# Substitutions in a Minibinder for a Coffee Phosphatase Regulatory Subunit

The target is serine/threonine-protein phosphatase 4 regulatory subunit 2-like isoform X2, from *Coffea arabica*.

Target sequence: MAEATAEASETSQNSNLAVDQNHDTSVSHLPNHGIKPQHEFSEEQVRHILEVIAATGKFWHEWDKLKGMLSFYLKQVLSQYPEAKLSSEQQISSMGETFLELVKRLDDALQSFVEGPPFTLQRVCEILLAARTIYPNLSKLALALEKISVLEHLTRD

Starting binder sequence: MSILEKILEIIESIDDPEEVLKKAKDLIIEFVKKSNESEKEIKRKLLMLLDLLFDYVENKDNEEVQEKIKKRIKELFRELKELIRKKASQ

Predicted starting complex, target first:
Amino acid sequence: MAEATAEASETSQNSNLAVDQNHDTSVSHLPNHGIKPQHEFSEEQVRHILEVIAATGKFWHEWDKLKGMLSFYLKQVLSQYPEAKLSSEQQISSMGETFLELVKRLDDALQSFVEGPPFTLQRVCEILLAARTIYPNLSKLALALEKISVLEHLTRD
Amino acid sequence: MSILEKILEIIESIDDPEEVLKKAKDLIIEFVKKSNESEKEIKRKLLMLLDLLFDYVENKDNEEVQEKIKKRIKELFRELKELIRKKASQ
Repeated sequence: MAEATAEASETSQNSNLAVDQNHDTSVSHLPNHGIKPQHEFSEEQVRHILEVIAATGKFWHEWDKLKGMLSFYLKQVLSQYPEAKLSSEQQISSMGETFLELVKRLDDALQSFVEGPPFTLQRVCEILLAARTIYPNLSKLALALEKISVLEHLTRD
Repeated sequence: MSILEKILEIIESIDDPEEVLKKAKDLIIEFVKKSNESEKEIKRKLLMLLDLLFDYVENKDNEEVQEKIKKRIKELFRELKELIRKKASQ
């Protein structure tokens, strides 16, 4: 009895992430199980890319890919602040919102740039790279990033 | 005198970022609202400058931070002077 289904579950899952349903293995050669097991970029790689943009104002990646890198790096930077580790109640008392609400609000603003990067992408990169040295708390960093969106509207039309 | 010439005069003659903000803010906003593709890079740099000038003023309580911001503002002044003068010579 027993038909040991052949090692279908063989270690084909050496991908280092938990299996999910959907077999994402074919993305490179087979759909992976619905898992995105690795980020296409490490924090160090993304930092280097942002450093070049901040230094030169030039970028070479497609916007969709760069936006994903920015979203990833934004979340890394935000999570390094002490407020990210407070309880939700302490976060609301200190910042007026939870950390998760702050992250979503800032990431939604980034995602709203559909056709191309913000007009002052270089400035966004500068802010993120200097975050802990210029903006001592999450409220200050968030205001700095949101001001970019406000100024961006001056260029619309 | 054009808006750009007025802005250039301000950033050439005034070293204090707070004074630059006071004198140039409305001029920068007016220029940025103009629609002109040939001036796109100048518009971008002026928007960045405006953001940095606000950042400078918002950090009055931290001289070390203000100096870092001022350093970036001075770099941007040089970039803007070059771009505006180049446009005027065409």

All structures and outcomes here come from computation, and none has been measured in an experiment.

## Design 1

Problem: True or false: with K40G, the binder is predicted to bind less well than its parent, the starting sequence.

Solution: True, and by a wide margin. Lys40, in binder helix 3, rests against the target's Phe119, which glycine hardly reaches. Removing the side chain probably uncovers the ring and may also destabilize the helix.

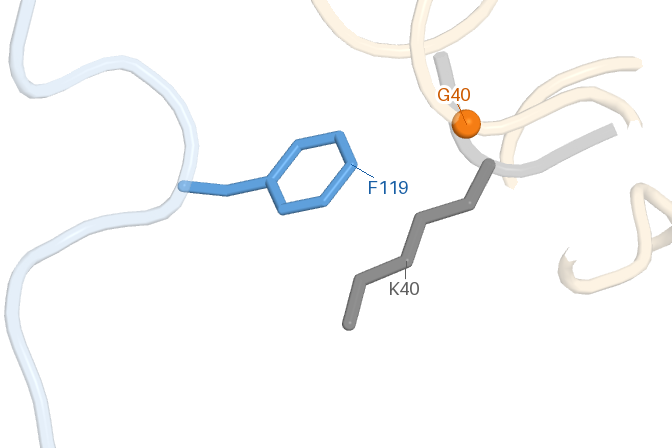
K40G beside target Phe119, with the old side chain in gray, the new residue in orange and the target in blue. Dashes in these pictures mark polar contacts in a single prediction; some don't hold up in repeat predictions, and the text doesn't count them.

## Design 2

Problem: Determine whether predicted binding rises after K40Y+M48I.

Solution: Yes, it rises, and this design becomes the parent. Tyr40 keeps the contact with target Phe119, while Ile48, also in helix 3, meets target Thr120, Gln122 and Arg123 as methionine does. Binder Arg44 moves its hydrogen bond from the Phe119 backbone to Gln122. An aromatic partner for Phe119 or a less flexible residue at 48 could help, but neither substitution can be credited alone.

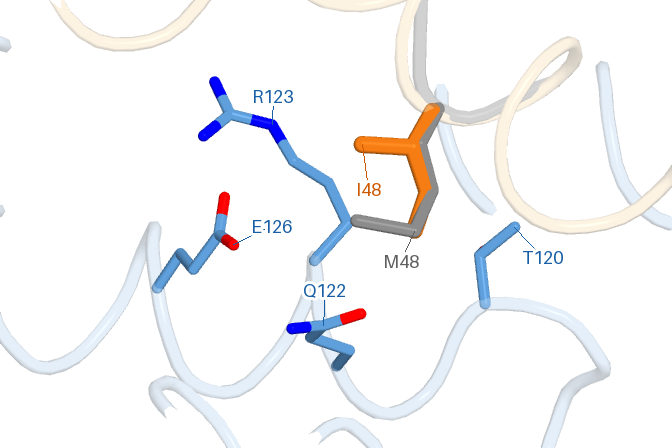
M48I among target Thr120, Gln122, Arg123 and Glu126.

## Design 3

Problem: If the R44K variant were made, would it be expected to lose grip on the target?

Solution: Yes, its modelled grip loosens sharply. Lysine at this helix 3 position still touches target Phe119 but lacks arginine's hydrogen bond to target Gln122. The charge is unchanged, so arginine's reach and multiple hydrogen-bond donors are probably what matter.

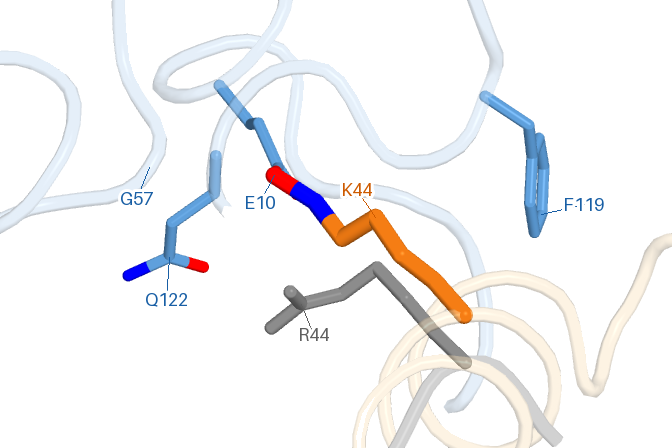
R44K with target Gly57, Phe119 and Gln122.

## Design 4

Problem: Is L47M a good idea or a bad idea for binding?

Solution: A bad idea, as predicted binding drops steeply. Leu47 in helix 3 lies against target Phe119 and Thr120. Methionine keeps both and reaches target Glu152 and Thr155, and binder Lys33 gains contacts too, but binder Arg44 comes off Phe119. The extra contacts may not make up for a poorer fit around that ring.

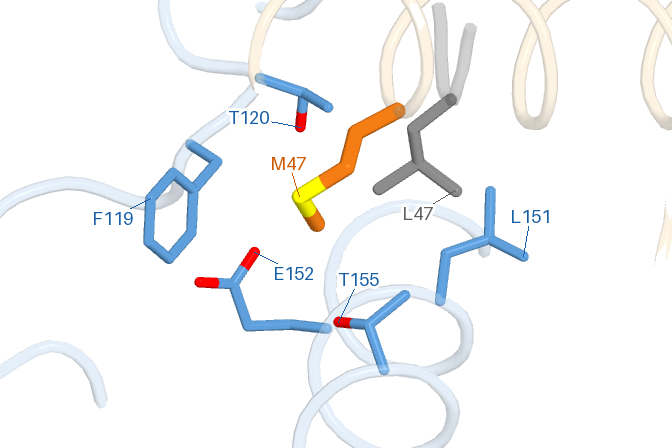
L47M amid target Phe119, Thr120, Leu151, Glu152 and Thr155.

## Design 5

Problem: True or false: with R44K+F54Q, the binder no longer matches the parent's predicted binding.

Solution: True, it falls far short. Lys44 again lacks the hydrogen bond to target Gln122. Further along helix 3, Phe54 leans on target Lys147, whereas Gln54 only grazes it and target Leu151. Binder Asp51 also loses its salt bridge to Lys147. R44K is very costly alone, so this pair says little about F54Q.

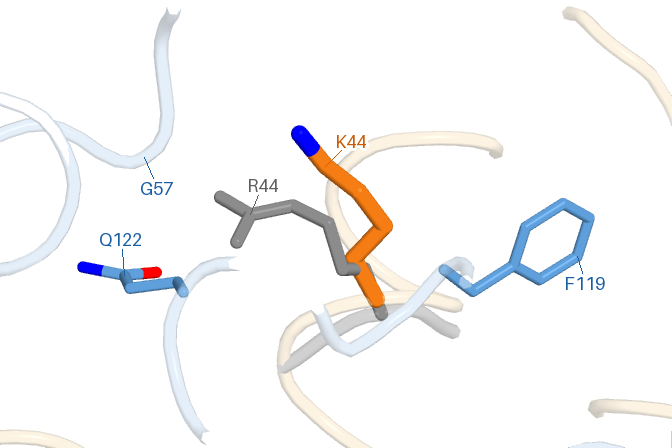
R44K near target Gly57, Phe119 and Gln122.

## Design 6

Problem: Determine whether I48M+L52M raises computed binding.

Solution: No, it falls a long way. Restoring Met48 keeps contact with target Thr120 and Gln122 but gives up target Arg123, which binder position 52 touches as either leucine or methionine. Two flexible side chains may support Arg123 poorly, though their effects are not separated here.

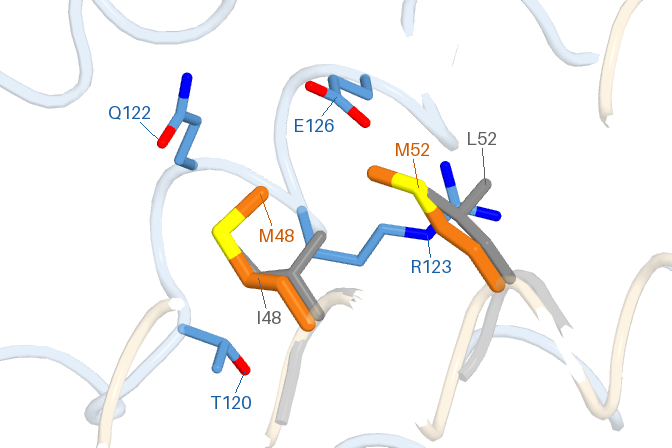
I48M+L52M facing target Thr120, Gln122, Arg123 and Glu126.

## Design 7

Problem: If L52M were made alone, would the binder lose grip?

Solution: Yes, its predicted grip loosens greatly. Met52 touches target Arg123 just as Leu52 does, and binder Glu58 even gains a salt bridge to target Lys147. The contacts do not explain the loss.

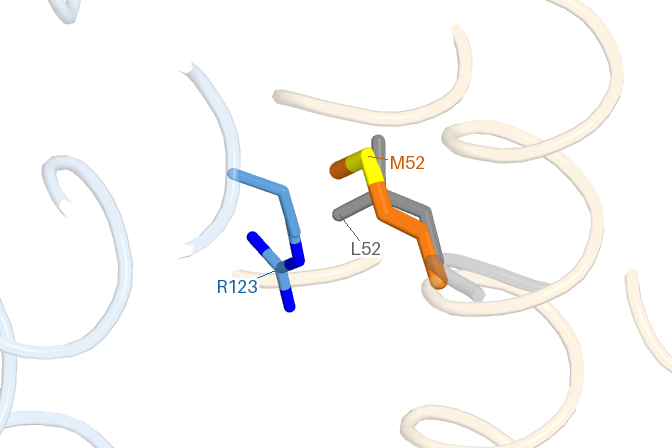
L52M next to target Arg123.

## Design 8

Problem: How about K68R+R72A: good or bad for binding?

Solution: Bad, with a large drop in predicted binding. In the parent's helix 4, Lys68 touches target Ile134 and Arg72 forms a salt bridge with target Glu126. The variant cannot be placed reliably on the target, so its contacts are unknown. Alanine's inability to form that bridge is one plausible cause.

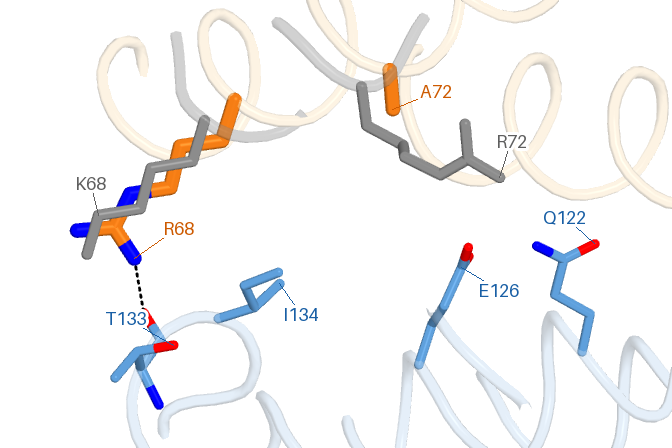
K68R+R72A with target Gln122, Glu126, Thr133 and Ile134.

## Design 9

Problem: True or false: E58A leaves predicted binding weaker than the parent's.

Solution: True, much weaker. Glu58 in helix 3 only brushes target Lys147, and alanine makes no lasting contact. So small a change hardly explains the result, although a negative charge near that lysine may be useful even without a steady salt bridge.

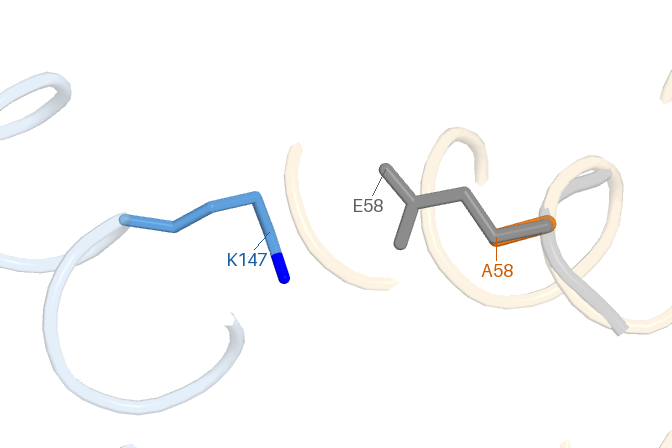
E58A near target Lys147.

## Design 10

Problem: Determine whether binding is expected to rise after L47A.

Solution: No, it is expected to fall heavily. Alanine still touches target Phe119 but loses target Thr120, while binder Leu50 picks up target Leu151. Both a smaller and a longer side chain now fare poorly at 47, suggesting that leucine's size and branching suit this spot.

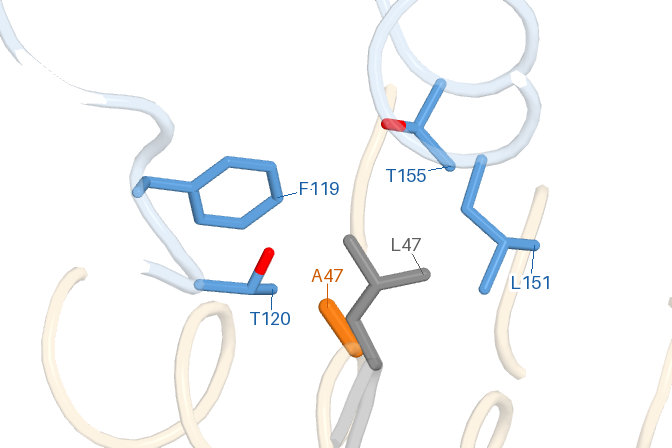
L47A amid target Phe119, Thr120, Leu151 and Thr155.

## Design 11

Problem: Would a variant with only F54Q added lose its hold on the target?

Solution: No, its predicted hold tightens, and it becomes the parent. Glutamine makes only glancing contact with target Lys147, where phenylalanine lies against it, and binder Glu58 gains a salt bridge to that lysine. Removing the ring may let the charges pair, though the same bridge does not rescue design 7. The loss in design 5 now looks attributable to R44K.

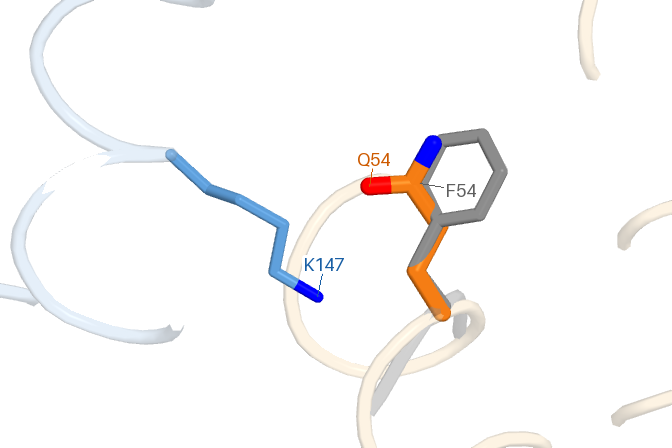
F54Q beside target Lys147.

## Design 12

Problem: R44K+R72M: good idea or bad idea?

Solution: Bad idea, since computed affinity drops sharply. In this parent, Arg44 hydrogen-bonds to the backbone of target Phe119, and Lys44 keeps only the packing. Met72 likewise touches target Glu126 but cannot form the salt bridge. Binder Asp55 gains a bridge to target Lys147, while binder Lys68 leaves target Ile134. R44K could account for the drop, so the cost of R72M is uncertain.

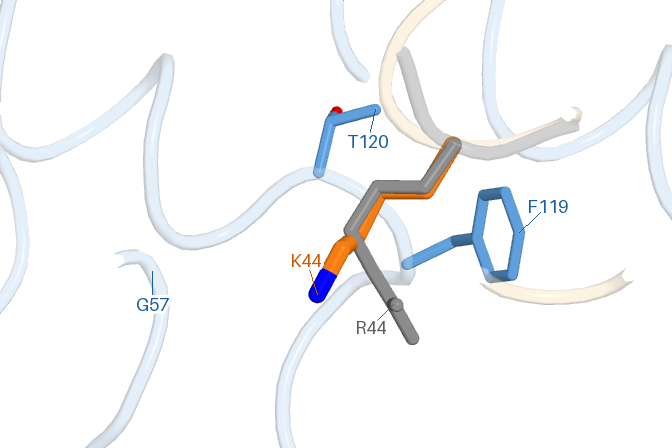
R44K with target Gly57, Phe119 and Thr120.

## Design 13

Problem: True or false: with D51A, the binder is predicted to bind less well than the parent.

Solution: False, it is predicted to bind better and is the new parent. Asp51 in helix 3 forms a salt bridge with target Arg123 and touches target Leu151, whereas alanine settles against target Ile148. In binder helix 2, Val32 gains target Phe119 and Thr155, and Lys33 also reaches Thr155. Binder Ile48 lets go of target Gln122. A small nonpolar residue probably suits this hydrophobic patch better than a charge that must shed water.

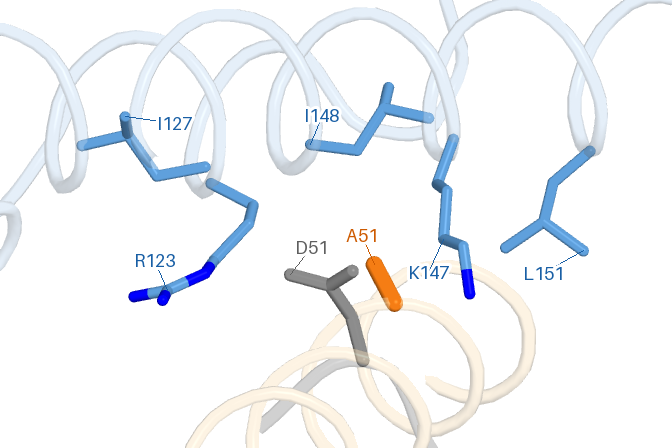
D51A among target Arg123, Ile127, Lys147, Ile148 and Leu151.

## Design 14

Problem: Determine whether modelled binding rises after Q54P.

Solution: No, it falls steeply. The parent's Gln54 now lies against target Leu151, while proline only skims target Lys147. Binder Val32, Lys33 and Ala51 lose target Phe119, Thr155 and Ile148, respectively. Proline lacks a backbone amide hydrogen and probably distorts helix 3, which would explain such widespread losses.

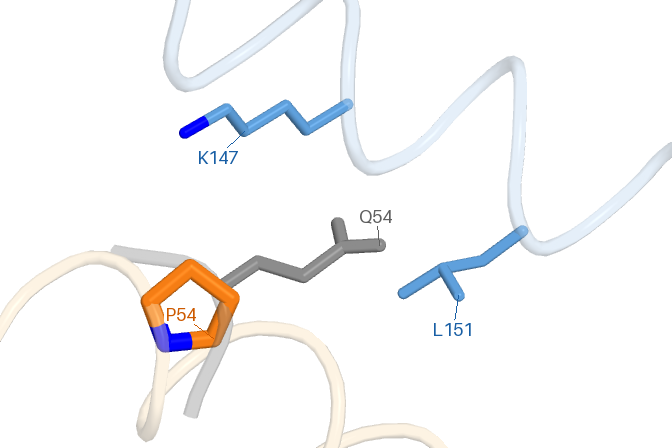
Q54P near target Lys147 and Leu151.

## Design 15

Problem: If the L83A variant were made, would its grip slacken?

Solution: No, its predicted grip stays about the same, and the parent is kept. Neither leucine nor alanine at this helix 4 position makes steady contact with the target, which fits the outcome.

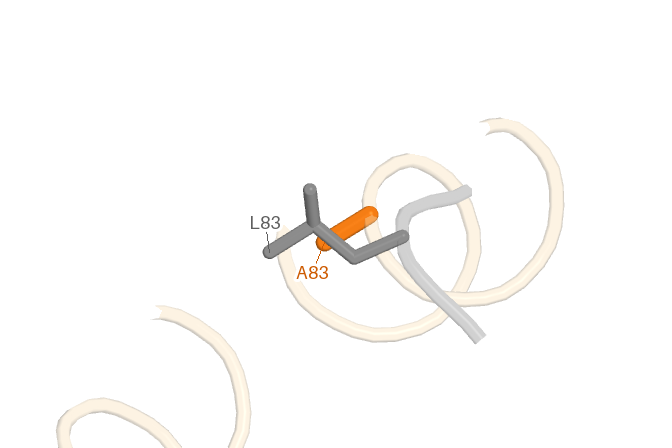
L83A, with no target residue close enough to draw.

## Design 16

Problem: And K23Q: good or bad for binding?

Solution: Neither, really. Predicted binding holds roughly steady, so the parent stays. Position 23 in binder helix 2 has no persistent target contact with either side chain, so its charge seems to matter little here.

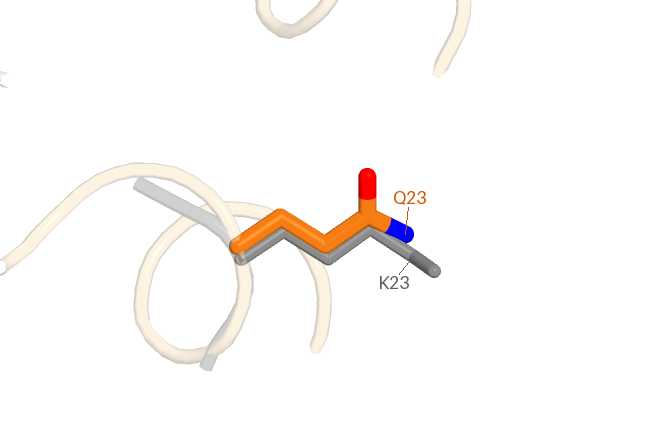
K23Q, with no target residue near enough to appear.

## What the target wants from a binder

The best binder is design 13, which carries K40Y+M48I+D51A+F54Q. It is predicted to bind far better than the start, with a confidently modelled interface.

Final sequence: MSILEKILEIIESIDDPEEVLKKAKDLIIEFVKKSNESEYEIKRKLLILLALLQDYVENKDNEEVQEKIKKRIKELFRELKELIRKKASQ

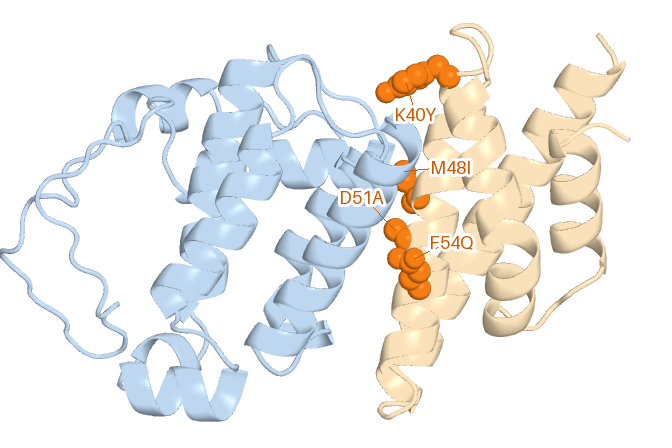
The whole final complex, with the target pale blue, the binder pale orange and the side chains of K40Y+M48I+D51A+F54Q as orange spheres.

The predictions favor an interface carried by binder helix 3. Around target Phe119, Thr120 and Gln122, they favor a substantial side chain at 40, a hydrogen-bonding arginine at 44 and leucine at 47, with Tyr40 and Ile48 supported as a pair. Leucine is preferred at 52 beside target Arg123, and small, nonpolar alanine at 51 against target Ile148. Near target Lys147, the preference is for polar glutamine at 54 and acidic glutamate at 58.

Binder Asp55 and Arg72 form salt bridges with target Arg123 and Glu126, respectively, and look worth keeping, though neither is tested alone. The predictions argue against glycine at 40, lysine at 44, methionine at 47 or 52, alanine at 47 or 58, and proline at 54.